Researcher: The target is a protein-tyrosine-phosphatase from Idiomarina: MFDKILIICTGNICRSPIAEQLLQQARPDKHISSAGIATDAAKLSGHDIDKTAREVAEATGVNLQSHSARQADRHLIADHDLVLVLEQKQKEILSQRYPEARGKIMLLGQWQAGGKDIADPYKKSKDFHQQVLGELEQATTLWAERL
The starting binder is a nanobody: QVQLVESGGGLVQAGDSLRLSCAASGRFFSLYSMGWFRQALGKEREFVAVIRRIGGRTYYTDSVKGRFTISRDNAKNTVYLQMNSLKPEDTAVYYCARLDPGFLGPTPEPSDADYWGQGTQVTVSS

The two are predicted to dock like this:
Amino acid sequence: MFDKILIICTGNICRSPIAEQLLQQARPDKHISSAGIATDAAKLSGHDIDKTAREVAEATGVNLQSHSARQADRHLIADHDLVLVLEQKQKEILSQRYPEARGKIMLLGQWQAGGKDIADPYKKSKDFHQQVLGELEQATTLWAERL
Amino acid sequence: QVQLVESGGGLVQAGDSLRLSCAASGRFFSLYSMGWFRQALGKEREFVAVIRRIGGRTYYTDSVKGRFTISRDNAKNTVYLQMNSLKPEDTAVYYCARLDPGFLGPTPEPSDADYWGQGTQVTVSS
Repeated sequence: MFDKILIICTGNICRSPIAEQLLQQARPDKHISSAGIATDAAKLSGHDIDKTAREVAEATGVNLQSHSARQADRHLIADHDLVLVLEQKQKEILSQRYPEARGKIMLLGQWQAGGKDIADPYKKSKDFHQQVLGELEQATTLWAERL
Repeated sequence: QVQLVESGGGLVQAGDSLRLSCAASGRFFSLYSMGWFRQALGKEREFVAVIRRIGGRTYYTDSVKGRFTISRDNAKNTVYLQMNSLKPEDTAVYYCARLDPGFLGPTPEPSDADYWGQGTQVTVSS
């Protein structure tokens, strides 16, 4: 049913690129991509996955490919069947900015206890990155079952 | 609902080998890490081996390292435990478990499992 899935967080360096690769590995038959709401404003365009986020993920055996952070725009969102965001606030922002896409924007954490935000670990401890990684793995597994 | 069914247990002599199998129902077997636990009479259920969903990394409790091998066949929805050089201390009911996808460590606790099999008895006589 859903074929092209776009995962969006704030910067596209900590959460959405890892979730993209986890979901892509779980569903190799799908086309999974990622972007950020504020990548350009944060001057992160072209950056790879955050070093701490990568170290934490790879320590668990997850193999992460190189990544180039990019800003979400109207054309990218229009090109995808489903848009998954990390936080309710991001859902609200994108729904206001792109009202035509409102019906296809959902939480990555949708299937946990009535919907769950997955917090931004940027510049936080390795322990916090580990907690967020576990949440990303759980959320992407539940989505993989439903796609 | 997921059902896990173990088989391959039995009575053997010390030094023998056994291969346990665990058949899982459902279409999403490959998305989950799988483990083997065991429970000896009068003791708590304890971790034996785990195989991760991504990369296929395996981890073992210290007392079975080098003797037991966990493996999986995603096409058959089956996880295996090859048990070599069995000792009387290995006598237990062996349980297959599907692990919560949020668990990331090498040594799961029983509370990290979301589904259990009914168990298969392994008895190793001296």
How does it sit?

Modeller: Every structure and binding outcome here comes from prediction, with nothing measured. Numbering is sequential along each chain.

The site is mostly helical. In the binder's CDR1, Phe28 rests on target Glu145, Leu31 on Ala26 and Thr141, and Tyr32 on Thr141 and Glu145. From CDR2, Arg53 forms a salt bridge with target Glu137, and Arg57 lies against loop residue Gly61. In CDR3, Asp100 hydrogen-bonds to target Gln138, Pro101 covers Gln138 and Thr141, and Leu104 meets Thr60, Leu133, Gly134 and Glu137.

Researcher: We compare each mutant with the incumbent, the best design so far. What does Gly102Thr do in CDR3?

Modeller: The glycine only grazes target Gly134 and Gln138. Predicted affinity falls, so the starting design stays. Threonine packs against both, but binder Asp100 loses its hydrogen bond and Leu104 trades target Glu137 for Gln130. The added bulk may nudge the loop out of place.

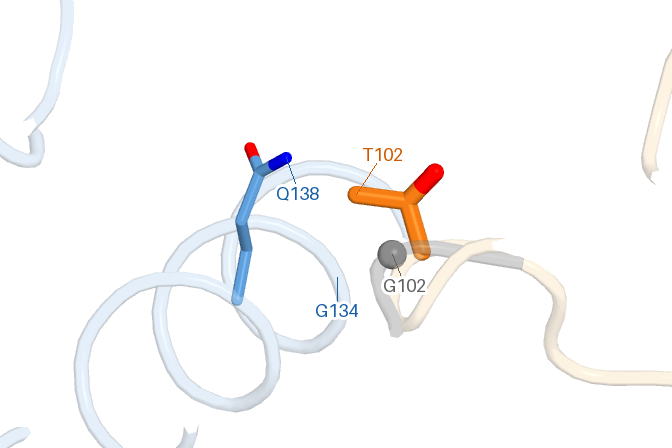
Gly102Thr beside target Gly134 and Gln138, with the old side chain gray, the new one orange and target residues blue. Only one of the repeated predictions is pictured each time, with dashes for its possible hydrogen bonds; the text counts only contacts that most of the models share.

Researcher: What about Leu31Met, Arg57Lys and Asp100Tyr together?

Modeller: Leu31 touches target Ala26 and Thr141, Arg57 touches Gly61, and Asp100 bonds to Gln138. Predicted affinity is about level, and the incumbent stays. Met31 reaches target Ala26 and Ala144, Lys57 hydrogen-bonds to the Ala59 backbone, and Tyr100 finds no lasting partner. Binder Arg52 gains a salt bridge to target Glu137, so gains and losses may cancel.

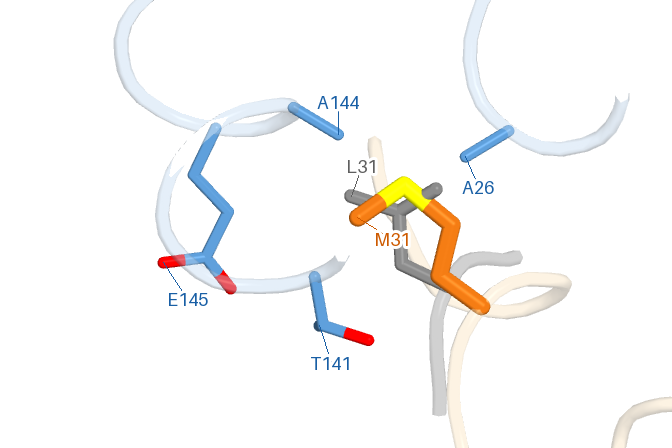
Leu31Met near target Ala26, Thr141, Ala144 and Glu145.

Researcher: And Leu31Val alone?

Modeller: This shortens the side chain lying on target Ala26 and Thr141. The result is a large predicted loss, and we discard it. The nanobody cannot be placed reliably. Valine branches close to the backbone and probably lacks the reach of leucine or methionine.

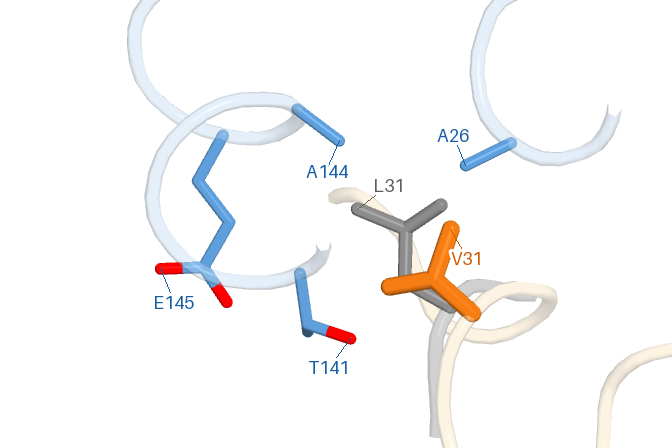
Leu31Val with target Ala26, Thr141, Ala144 and Glu145.

Researcher: How does Ile54Val fare in CDR2?

Modeller: Ile54 brushes target Gln25, Gly61 and Val62. Predicted binding hardly moves, so isoleucine stays. Valine settles against target Val62, suggesting that either branched, nonpolar side chain serves here.

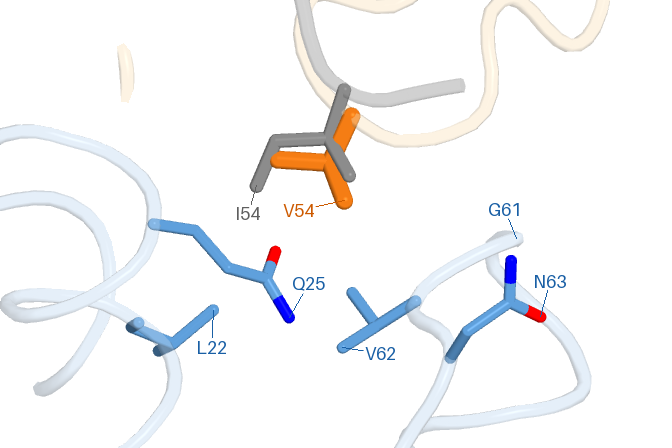
Ile54Val among target Leu22, Gln25, Gly61 and Val62.

Researcher: What happens next door with Gly55Ser?

Modeller: Gly55 has no consistent contact with the target. The mutation is predicted to boost binding, making this the incumbent. Serine only skims target Gly61, but binder Ile54 now packs against Gln25 and Ala26. The benefit may be indirect, through the shape of the loop.

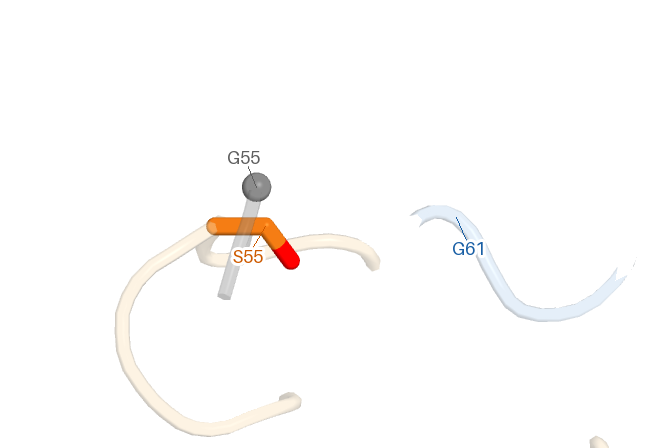
Gly55Ser beside target Gly61.

Researcher: On that background, what do Arg53Trp, Arg57Leu and Glu109Ser do?

Modeller: Arg53 has a salt bridge to target Glu137 and a hydrogen bond to Thr141. Arg57 rests on target Gly61, while Glu109 holds no contact. Predicted affinity increases, and all three carry forward.

Trp53 lies against target Ala26 and hydrogen-bonds to Glu137, and Leu57 covers Thr60 and Gly61. Ser109 stays clear of the target, and binder Asp100 loses its bond to Gln138. Tryptophan offers a broad face while still donating a hydrogen bond, and leucine can bury exposed loop surface. Both plausibly help, but no single mutation can take the credit.

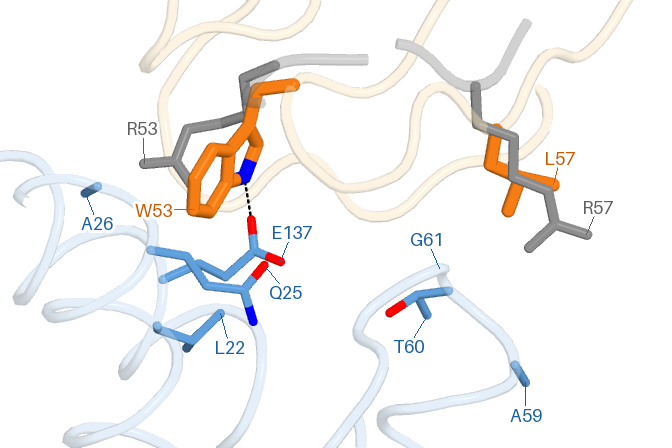
Arg53Trp and Arg57Leu with target Ala26, Thr60, Gly61 and Glu137.

Researcher: What about Leu99Ile in CDR3?

Modeller: Leu99 makes no regular contact with the target. Predicted affinity drops sharply, so leucine stays. Isoleucine makes none either, and binder Ser55 loses a hydrogen bond to the backbone of target Gly61. The contacts do not really explain this, though the altered branching might disturb the loops' support.

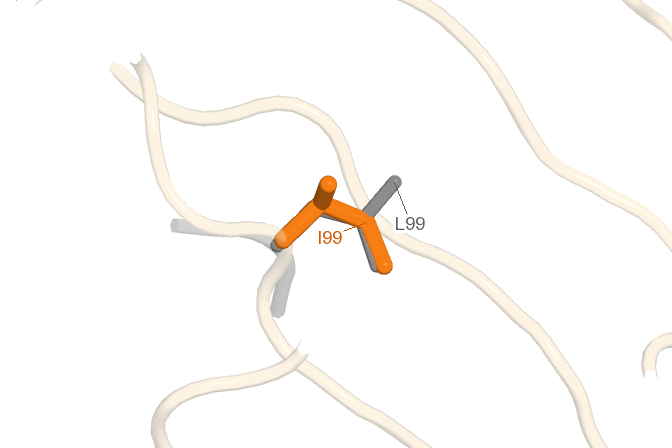
Leu99Ile, with no target residue close enough to draw.

Researcher: Suppose we combine Ile54His, Leu57Phe and Phe103His?

Modeller: Ile54 sits on target Gln25 and Val62, Leu57 sits on Thr60 and Gly61, and Phe103 just reaches Glu137. This mutant underperforms badly in silico and is dropped. His54 shifts to target Leu22 and Val62, Phe57 keeps only Gly61, and His103 remains marginal. Binder Ser55 and Leu104 also lose packing. The rings may fit the target loop poorly, but the causes cannot be separated.

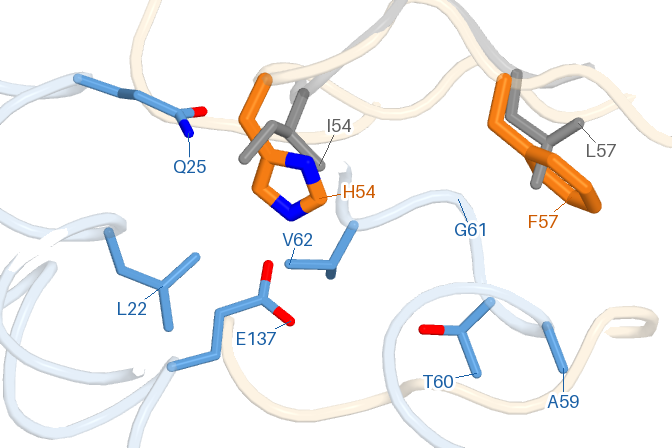
Ile54His and Leu57Phe near target Leu22, Gln25, Thr60, Gly61 and Val62.

Researcher: How about Arg52Lys, Ser55Asn and Gly102Glu?

Modeller: In the incumbent, Arg52 hydrogen-bonds to the backbone of target Thr60 and pairs with Glu137. Ser55 bonds to and rests on target Gly61, while Gly102 grazes Gly134, Glu137 and Gln138. Predicted affinity decreases steeply, and none is kept. No dependable binding arrangement emerges. Glu102 would put negative charge near target Glu137, but either other mutation could be responsible.

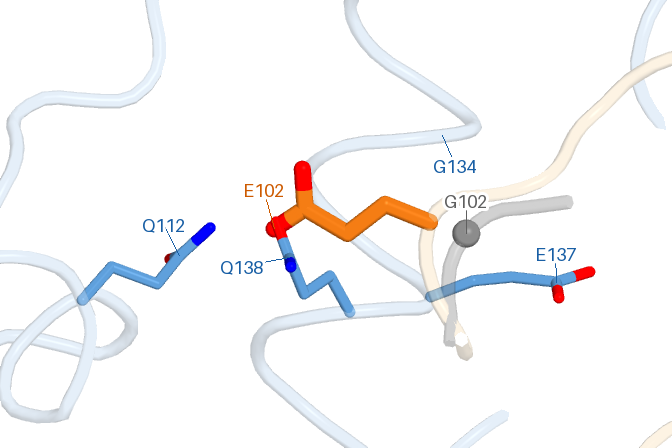
Gly102Glu, laid onto the earlier design's pose, near target Gly134, Glu137 and Gln138.

Researcher: Back in CDR1, what does Phe28Pro do?

Modeller: Phe28 leans against target Glu145. Proline brings a heavy predicted loss, so the incumbent stands. The modelled complex becomes uncertain. Proline both removes the aromatic face and restricts the backbone, and either could unsettle CDR1.

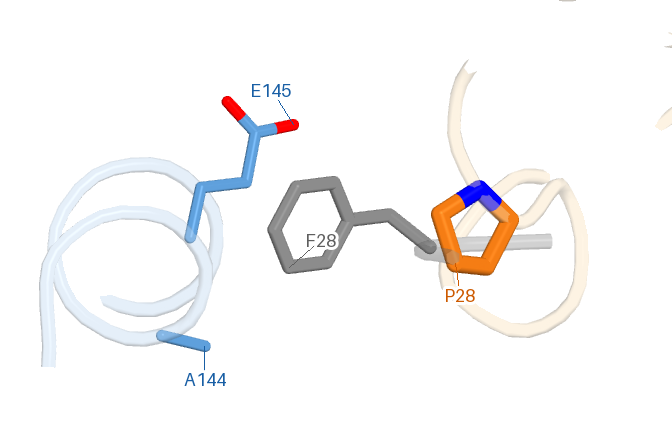
Phe28Pro beside target Ala144 and Glu145.

Researcher: And Arg52Lys by itself?

Modeller: Arg52 links the target's Thr60 backbone and Glu137. Lysine is predicted to diminish binding greatly and is rejected. Again there is no trustworthy placement, so this mutation alone could account for the earlier triple mutant's result. Charge seems insufficient: arginine's broad guanidinium group can engage both partners in a way lysine's amine probably cannot.

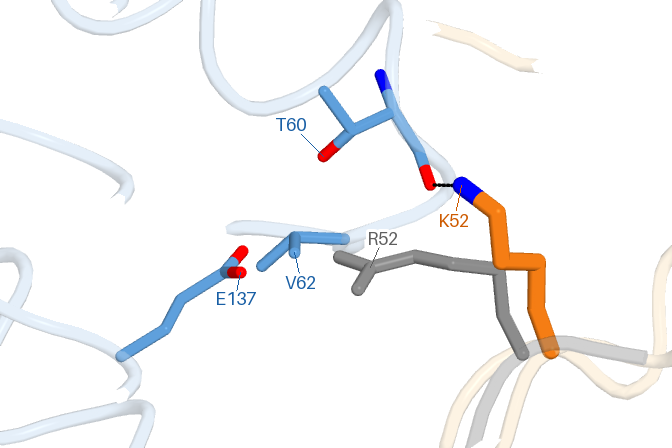
Arg52Lys with target Thr60, Val62 and Glu137.

Researcher: What comes of Tyr32Asn, Tyr59Glu and Leu104Asn?

Modeller: Tyr32 packs against target Thr141 and Glu145 and hydrogen-bonds to the latter. Tyr59 skims target Ala59 and Thr60, and Leu104 covers Thr60, Leu133, Gly134 and Glu137. Predicted affinity falls a long way, leaving the incumbent in place. The model finds no convincing complex. Stripping nonpolar surface from all three loops is a likely cause, though each mutation's share is unknown.

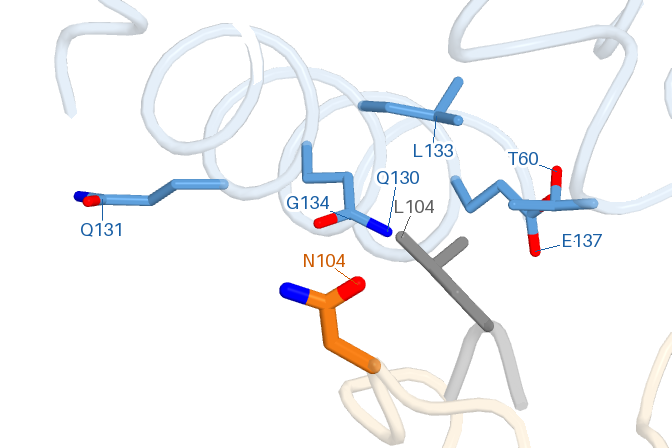
Leu104Asn, laid onto the earlier design's pose, near target Thr60, Leu133, Gly134 and Glu137.

Researcher: What about just Tyr32Phe?

Modeller: That keeps the ring lying on target Thr141 and removes the hydroxyl bonded to Glu145. It is a large predicted loss, so tyrosine stays. The nanobody's position is no longer well defined. With only the hydroxyl gone, its hydrogen bond looks like an important anchor.

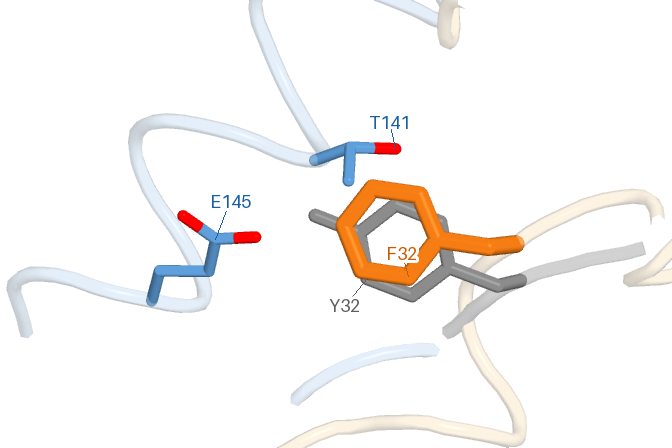
Tyr32Phe beside target Thr141 and Glu145.

Researcher: And if we restore the original residue with Ser55Gly?

Modeller: Ser55 now packs on target Gly61 and hydrogen-bonds to its backbone. Predicted affinity rises, and this mutant becomes the incumbent. Glycine makes only faint contact, and binder Leu104 leaves Glu137, but Arg52 gains packing on target Thr60, Trp53 on Glu137 and Ile54 on Gly61. Serine is favored with the original arginines at 53 and 57, whereas glycine's flexibility may help the remodelled loop settle.

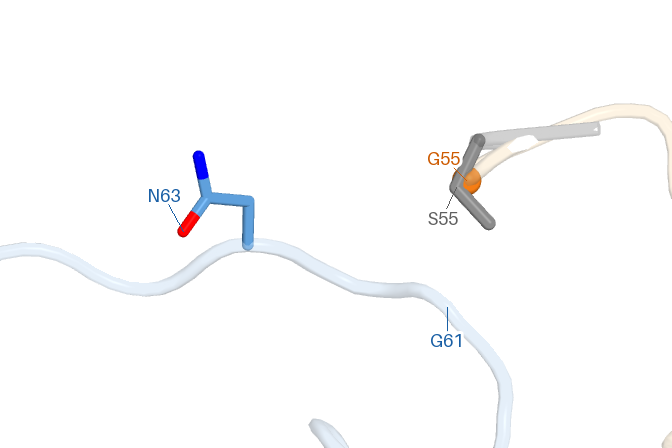
Ser55Gly near target Gly61 and Asn63.

Researcher: From there, what do Phe28Glu, Ile54Thr and Gly55Ser do?

Modeller: Phe28 contacts target Glu145, Ile54 covers Gln25, Gly61 and Val62, and Gly55 brushes Gly61. The mutant does far worse in silico, so the incumbent remains. No reliable complex is found. Glu28 may repel target Glu145, Thr54 makes a nonpolar contact more polar, and Ser55 undoes the preceding gain. All could contribute.

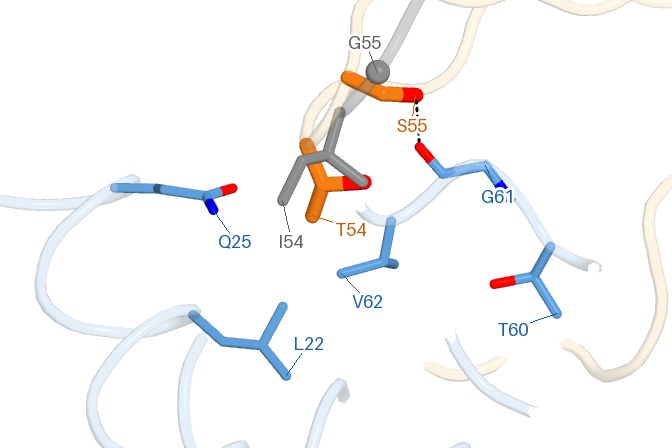
Ile54Thr and Gly55Ser near target Gln25, Gly61 and Val62.

Researcher: What does Leu31Gln do?

Modeller: Leu31 rests on target Ala26. Predicted affinity decreases markedly, and leucine is kept. Glutamine only grazes target Ala26, Thr141, Ala144 and Glu145. It has the length valine lacks, but its polar amide probably suits the alanine surface poorly.

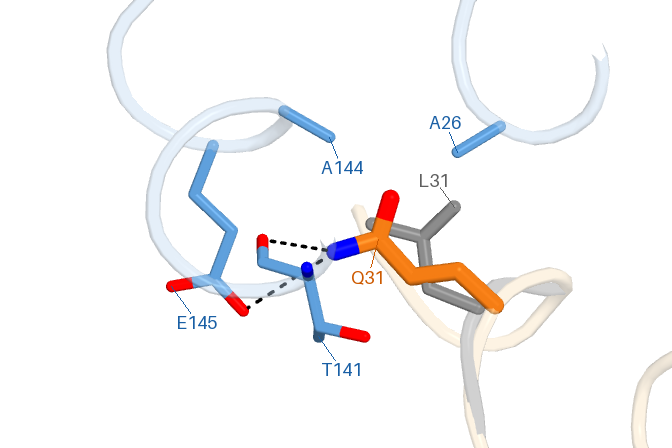
Leu31Gln with target Ala26, Thr141, Ala144 and Glu145.

Researcher: Which design is best overall?

Modeller: The one carrying Arg53Trp, Arg57Leu and Glu109Ser, with glycine back at 55. It far outperforms the start in silico, and its interface is predicted with confidence.
Its sequence is: QVQLVESGGGLVQAGDSLRLSCAASGRFFSLYSMGWFRQALGKEREFVAVIRWIGGLTYYTDSVKGRFTISRDNAKNTVYLQMNSLKPEDTAVYYCARLDPGFLGPTPSPSDADYWGQGTQVTVSS

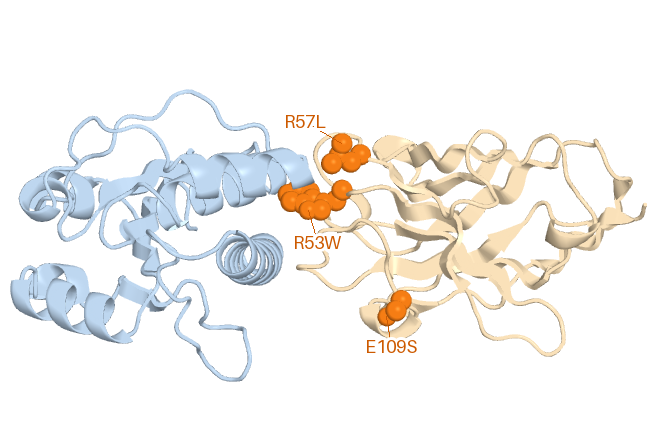
The whole final complex, with the target pale blue, the binder pale orange and side chains that differ from the start as orange spheres.

Researcher: So what does this target want from a binder?

Modeller: The predictions favor precise polar anchors amid nonpolar packing. Binder Tyr32 offers its hydroxyl to target Glu145, and Arg52 spans Glu137 and the Thr60 backbone. Position 31 suits a long nonpolar side chain against target Ala26, and 54 a branched nonpolar one by Val62.

Binder Trp53 against target Leu22, Gln25, Ala26 and Glu137, and Leu57 on Thr60 and Gly61, are favored as part of a set, with glycine between them at 55. Phe28, Pro101 and Leu104 complete the binder's packing, though the evidence for their individual roles is thinner.

The predictions argue against a short or polar residue at 31, proline at 28 and threonine in place of Gly102. They also warn against seemingly mild swaps: Tyr32Phe, Arg52Lys and even Leu99Ile, away from the interface, each bring a large predicted loss.